User: The target is MGC114703 protein, with this sequence: MSNPLKQVFNKDRTFRPKRKFEPGTQRFELHKKAQASLNAGLDLKLAVQLPHGEDLNDWVAVHVVDFFNRINLIYGTISDSCTEQSCPVMSGGPKYEYRWQDDNRYRKPTALSAPKYMNLLMDWIEVQINNEGIFPTNVGTPFPKNFLQVVKKILSRLFRVFVHVYIHHFERIIHMGAEAHVNTCYKHFYYFVTELNLIDTKELEPLKEMTLRMCH

The starting minibinder is: SIQYYWAEDLLELLEEITDGGENLSFLIVVYYALKKIAEQYLEKSKDKGEKYEKIKELTEELSEKVEKAKESKSKKDIEEAKEVIKKIIEELSK

Predicted complex (target, then binder):
């Protein structure tokens, strides 16, 4: 019988953090630098800036993995409230419907329930993060030329998780007492993607008013 | 070993966060995630032996420690809850 933690997460697929970067690698050191800036109480706007002399793709890669892990954890805490019955269509309120599209089963944009969308989304991101041809772990292996295109798609889809959680499940987050963590994670994400121009500003619209109040 | 790297990452993350207010909020997020895992284990378990009873007892203890930490917001109560989290992860990993 496999580890119950592994079994539940694999089956549920709503909570699967990726392994930390290996000690002794450039990305491990860059991850530590990013965390040290946050722990020192630096302004989030400063903390997301590419450190002088560092590679943009390395900086982006460490943040994408970190955001995936944190957002996956956040969704996992409220996934029992996000059901086929409560969220039959993946959405951000009445104005925004998100349809899933991939290169396999869903070649055309397809309306899915939120829980099914989230499961497909987290699986799709995990496959790419674990793909050495996209997120190489060895210093000698270059990032692919289209790395930032892949990143922009990942971050755009991760933003939709924030949209859905804030609009449809934030009362649950407040009752749990988790709102400070969720808000800090969103602020960090927002400052990061705007600093590096990694999400089209039109896509940020569903949370524009909330973002102005938080990040003002 | 490799099958438990998530549990190690989660515990390391908890220990690296030093901000008092964000420690409590992050503790709460971890608590709800782990509670869900523990409850699924207990619900699906057909053998109600020592492991089952220990996880049941630890999960009840964790709920009490987290509620105490939410009320007090003290570092001591947060650390006590983190210790129970560690015990649950260790027991589930057996």
């Amino acid at each position: 019988m496999s580890n119950p933690l592994k079994q539940v997460f694999n089956k549920d697929r709503t909570f699967r953090p990726k392994r930390k970067f290996e000690p002794g690698t450039q990305r491990f050191e860059l991850h530590k630098k990013a965390q040290a800036s946050l722990n020192a109480g630096l302004d989030l706007k400063l903390a997301v800036q590419l450190p002088h002399g560092e590679d943009l793709n390395d900086w982006v890669a460490v943040h994408v993995v970190d955001f995936f892990n944190r957002i996956n954890l956040i969704y996992g805490t409220i996934s029992d409230s996000c059901t086929e019955q409560s969220c039959p269509v993946m959405s951000g309120g009445p104005k925004y419907e998100y349809r899933w599209q991939d290169d396999n089963r869903y070649r055309k944009p397809t309306a899915l329930s939120a829980p099914k969308y989230m499961n497909l989304l987290m699986d799709w991101i995990e496959v790419q993060i674990n793909n050495e041809g996209i997120f190489p772990t060895n210093v000698g292996t270059p990032f692919p030329k289209n790395f930032l295109q892949v990143v922009k798609k990942i971050l755009s889809r991760l933003f939709r998780v924030f949209v859905h959680v804030y609009i449809h499940h934030f009362e649950r987050i407040i009752h749990m007492g988790a709102e400070a963590h969720v808000n800090t994670c969103y602020k960090h994400f927002y400052y990061f993607v705007t600093e590096l121009n990694l999400i089209d500003t039109k896509e940020l619209e569903p949370l524009k008013e909330m973002t102005l109040r938080m990040c003002h | 070993s490799i099958q438990y790297y998530w549990a190690e990452d989660l515990l390391e993350l908890l220990e690296e966060i030093t901000d008092g207010g964000e420690n409590l909020s992050f503790l709460i997020v971890v608590y709800y995630a782990l509670k869900k895992i523990a409850e699924q284990y207990l619900e699906k378990s057909k053998d109600k032996g020592e492991k089952y009873e220990k996880i049941k007892e630890l999960t009840e203890e964790l709920s009490e420690k987290v509620e105490k930490a939410k009320e007090s917001k003290s570092k001591k109560d947060i650390e006590e809850a983190k210790e129970v989290i560690k015990k649950i992860i260790e027991e589930l990993s057996k």

Reply: Every structure and binding effect described here is computed, not measured.

User: What does Y5R+F26M+V29A do as a first step?

Reply: It is predicted to impair binding severely. In the starting binder, Tyr5 lies against target Lys18 and Arg19, Phe26 meets His181, and Val29 sits among Leu73, Thr77, Ala178 and His181. The variant cannot be placed reliably. Alanine may leave that largely nonpolar patch underfilled, though any of the substitutions could contribute. The start remains the working design.

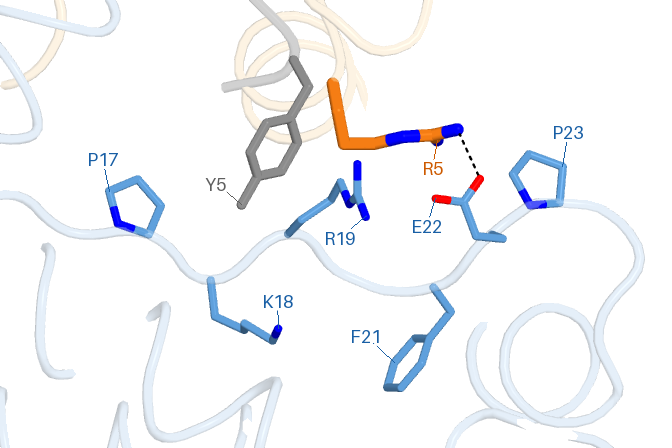
Y5R near target Pro17, Lys18 and Arg19, with the old side chain gray, the new one orange and target residues blue. Throughout, dashed lines are the polar contacts of just the one model drawn; only those that persist from model to model count as bonds in the text.

User: What about Y4A+D9N+E16D?

Reply: The modelled interaction is essentially unchanged, so these are not kept. Binder position 4 gives up target Asn3, while Asn9 hydrogen-bonds to the target's Pro17 backbone and Asp16 to its His31. The gains and the loss may offset each other.

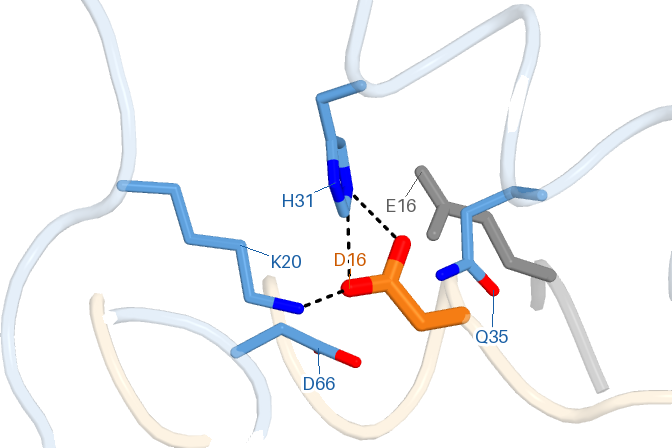
E16D near target His31 and Gln35, with the old binder overlaid on the new pose.

User: How does W6A+L13M+I28N+V29F fare?

Reply: It is a better predicted binder and becomes the working design. The pose shifts, and Phe29, on the binder's second helix, keeps valine's target partners and adds Ile74. Binder Met13 reaches target Arg70, Asn28 bonds to the Gly177 backbone, and Ala6 surrenders most of tryptophan's packing. A ring filling the nonpolar patch is a plausible benefit, but its effect is not isolated.

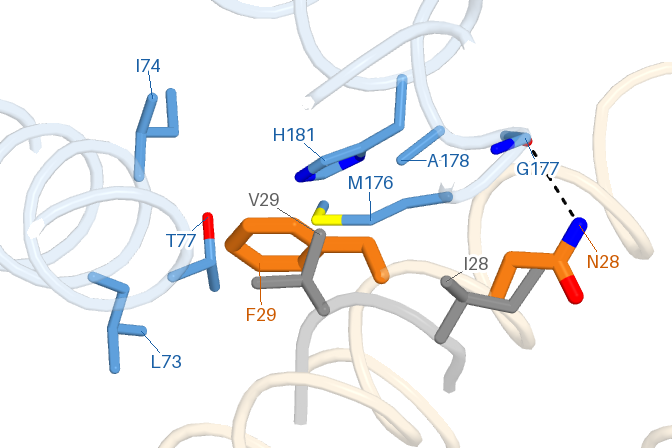
V29F+I28N with target Leu73, Ile74, Thr77, Gly177 and His181.

User: And S25Y+I37W?

Reply: The modelled interaction gets far weaker, and the pair is dropped. Binder Ser25 hydrogen-bonds to the target backbone around Gly177 and His181, while Ile37 rests on target Phe15. With large rings at both second-helix positions, no dependable pose emerges, suggesting that at least one lacks room.

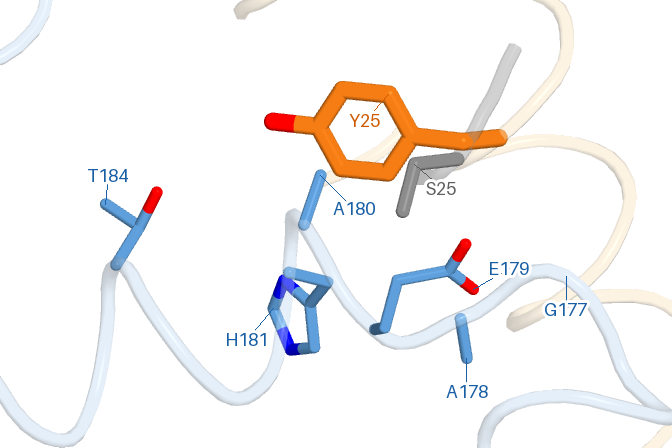
S25Y beside target Gly177 through His181 and Thr184.

User: What happens with I2F+E16Y+K44I?

Reply: It is about level by the score, so the working design stands. In a shifted pose, binder position 2 trades target Pro17 for Gly76, position 16 trades Asn39 for Gln35, and Ile44 finds Phe9. Contacts with target Thr14 disappear, so the added hydrophobic surface seems only to redistribute the interface.

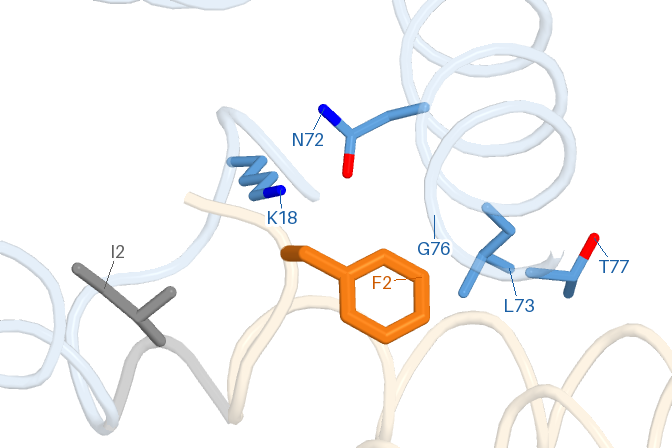
I2F near target Leu73 and Gly76, with the old binder superimposed on the new pose.

User: What does D9V do alone?

Reply: It is predicted to improve binding and is carried forward. Asp9, on the binder's first helix, forms a salt bridge with target Lys18, whereas valine leans on target Leu73. That leucine also touches binder Phe29, so extending this nonpolar cluster is probably worth more than the charge pair.

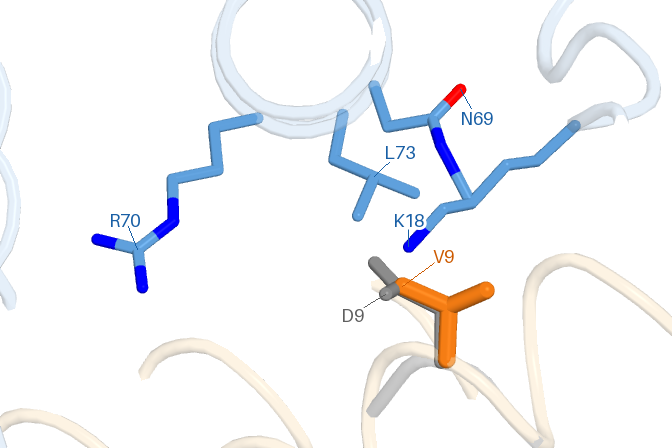
D9V among target Lys18, Asn69, Arg70 and Leu73.

User: And S25T?

Reply: The result is far inferior by the score and is discarded. Binder Ser25 bonds to the backbone of target Gly177 and His181. Threonine keeps the Gly177 bond and touches Ala180, but the binder shifts, taking Leu10 off target Leu73 and Thr18 off Asn39. The extra methyl group may fit poorly so close to the target backbone.

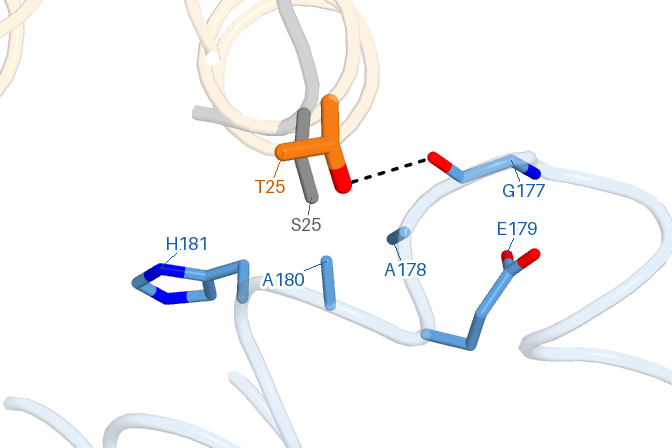
S25T alongside target Gly177, Ala180 and His181.

User: What comes of I2M+L10I+F29N?

Reply: This is a much poorer predicted binder, with no trustworthy pose, and is set aside. In the working design, Ile2 contacts target Pro17, Leu10 contacts Leu73, and Phe29 fills the patch around Ile74. A small polar amide in place of that ring is a likely cause, although the other substitutions may share the blame.

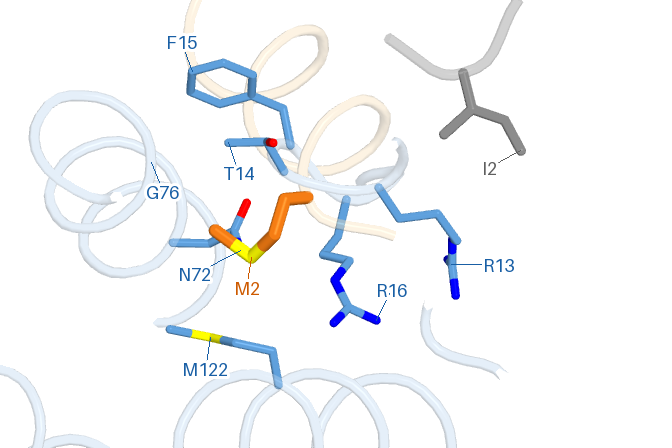
I2M near target Thr14, Phe15 and Arg16, with the variant laid onto the earlier pose.

User: How about Q3N+E12R+T18A+I37V?

Reply: The modelled interaction gets weaker, so none is retained. The pose moves, and binder loop positions 3 and 18 lose hydrogen bonds to the backbone of target Asp12 and Asn39. Val37 leaves target Phe15, and Arg12, like the glutamate it replaces, finds no steady partner. The shortened side chains may simply lack reach.

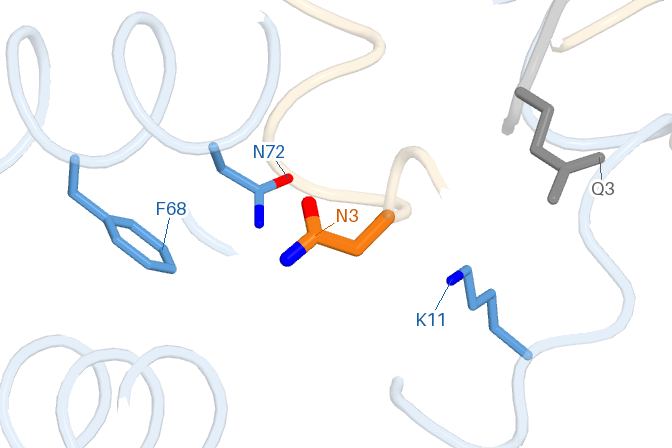
Q3N with target Lys11, Phe68 and Asn72, the old binder overlaid on the new pose.

User: What is the effect of V9R+A33V+K36Y+Q40R?

Reply: It is predicted to impair binding greatly and is not adopted. In a shifted pose, binder Arg9 exchanges packing on target Leu73 for a spot near the similarly charged Arg70. Tyr36 loses lysine's salt bridge to target Asp80 and its hydrogen bonds to Gly76 and Ser79. These changes apparently outweigh Val33 meeting target Phe15 and Arg40 pairing with Asp12.

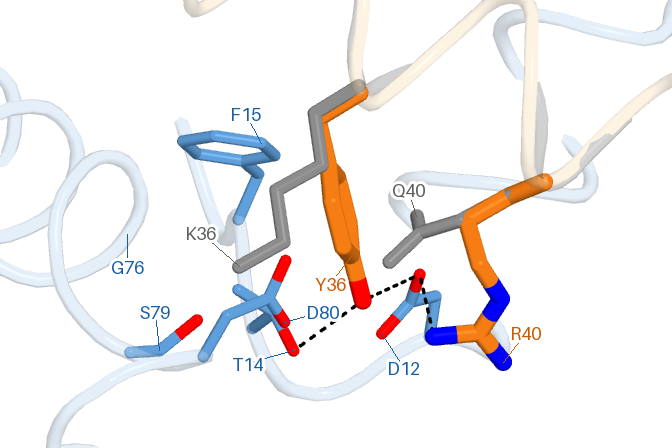
K36Y+Q40R with target Asp12, Thr14, Phe15, Ser79 and Asp80.

User: And D19I+F29R?

Reply: By the score it is far inferior, leaving the working design unchanged. Binder Asp19 is a loop residue without a steady partner, while Phe29 nestles against target Leu73, Ile74 and Ala178. The variant has no reliable pose, but the cost of burying a charge in that patch is a reasonable explanation.

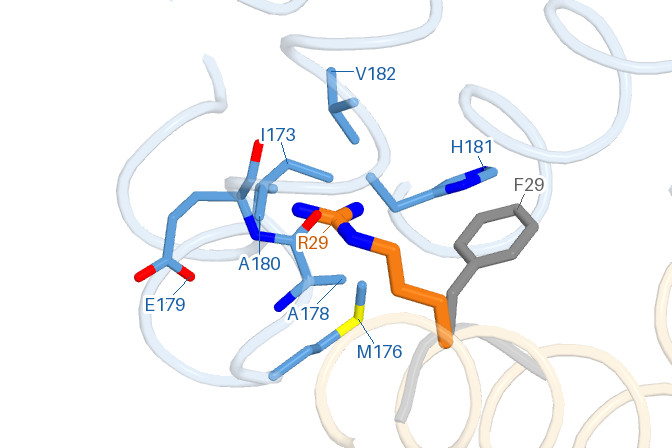
F29R near target Met176, Ala178 and His181, with the variant placed on the earlier pose.

User: What does Q40E change?

Reply: Predicted binding stays about the same, and Gln40 remains. Either side chain at this second-helix position hydrogen-bonds to target Thr14, so the site seems indifferent to the added charge. Elsewhere, binder Thr18 loses its packing against target Asn39.

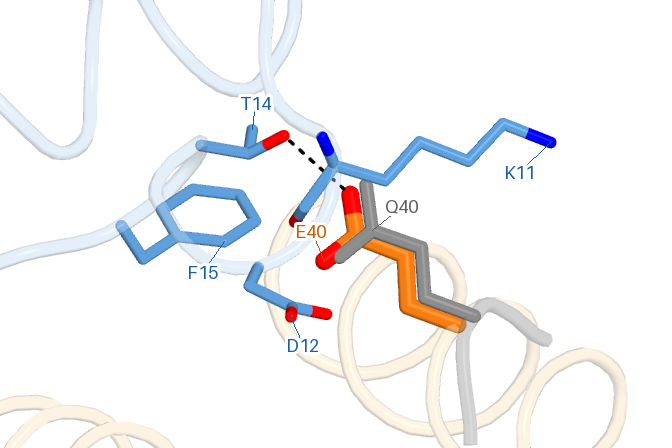
Q40E beside target Lys11, Asp12, Thr14 and Phe15.

User: How does E8P+L10H+S25T+K36E turn out?

Reply: The modelled interaction gets much weaker, no convincing pose is found, and the set is rejected. It includes S25T, already damaging alone. In addition, proline removes binder Glu8's salt bridge to target Lys20 and may distort the first helix, histidine replaces a leucine touching target Leu73, and Glu36 could repel target Asp80.

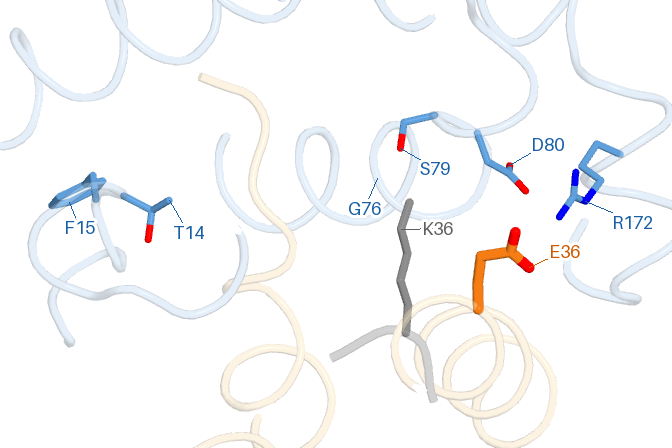
K36E near target Gly76, Ser79 and Asp80.

User: What about F26Y+K70R?

Reply: This pair is superior by the score and joins the working design. Binder Tyr26 lies against target His181 as phenylalanine does, and the new arginine on the third helix only grazes target His175 and Met176. Elsewhere, binder Met13 gains target His181 while Leu10 loses Leu73. These contacts do not clearly explain the improvement.

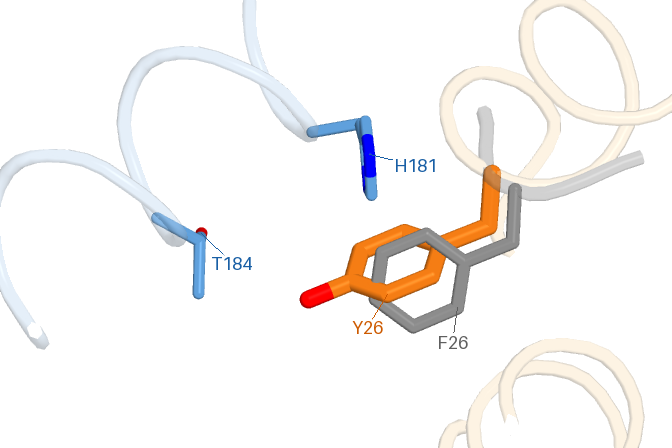
F26Y next to target His181 and Thr184.

User: And E15K+I37T?

Reply: That makes a poorer predicted binder, so neither is kept. Binder Lys15 loses glutamate's hydrogen bond to target Asn39, and Thr37 only brushes target Phe15. A smaller, more polar side chain probably covers that ring less well, though the two effects cannot be separated.

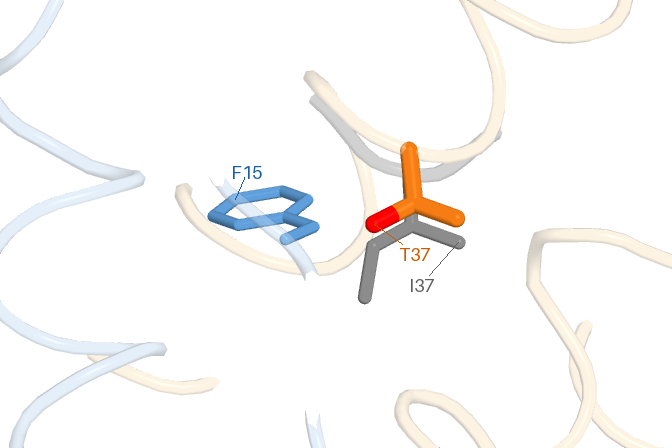
I37T beside target Phe15.

User: What does Y4W+S25P+Y26N give?

Reply: The modelled interaction gets stronger, and this becomes the working design. As the pose shifts, Trp4 in the binder's opening loop settles on target Leu5 and Lys6, whereas tyrosine only skims Arg19. Pro25 keeps the contact with target Ala180 without serine's hydrogen bonds, so those appear dispensable in this setting. Asn26 replaces ring packing on target His181 with a hydrogen bond. No single substitution can take the credit.

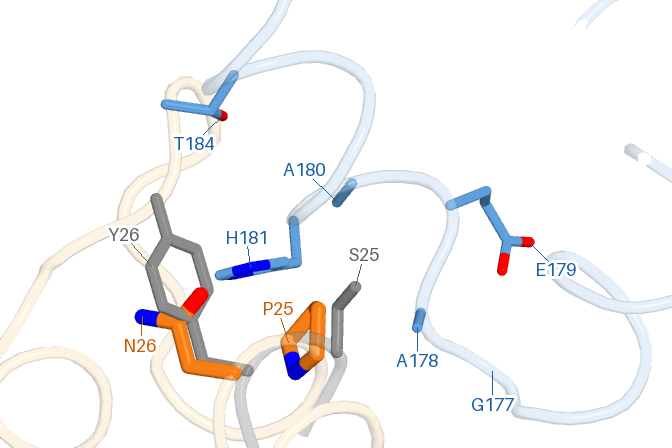
S25P+Y26N with target Gly177, Ala180, His181 and Thr184.

User: Which design is best overall, and what does this target want?

Reply: The best carries Y4W+W6A+D9V+L13M+S25P+F26N+I28N+V29F+K70R and is a far better predicted binder than the start. Its sequence is: SIQWYAAEVLLEMLEEITDGGENLPNLNFVYYALKKIAEQYLEKSKDKGEKYEKIKELTEELSEKVEKARESKSKKDIEEAKEVIKKIIEELSK

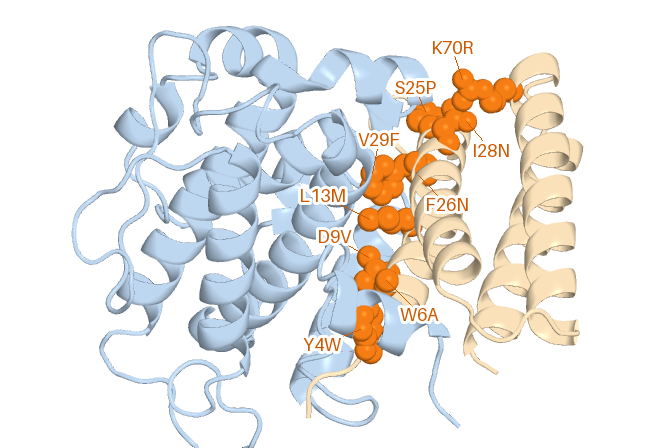
The final complex, with the target pale blue, the binder pale orange and side chains that differ from the start as orange spheres.

The predictions favor a nonpolar center, with binder Phe29 against target Leu73, Ile74, Thr77, Ala178 and His181, supported by Val9 and Met13. Around it, they favor Lys36 paired with target Asp80, Ile37 on Phe15, and a large ring at position 4 near Leu5. Asparagines at binder positions 26 and 28 supply hydrogen bonds to target His181 and Gly177. Position 25 suits serine or, in the final combination, proline.

They disfavor threonine at binder position 25 most directly. Judging from combined substitutions, they also argue against tyrosine there, small, polar or charged residues at 29, arginine at 9, replacing Lys36, and shrinking or greatly enlarging Ile37.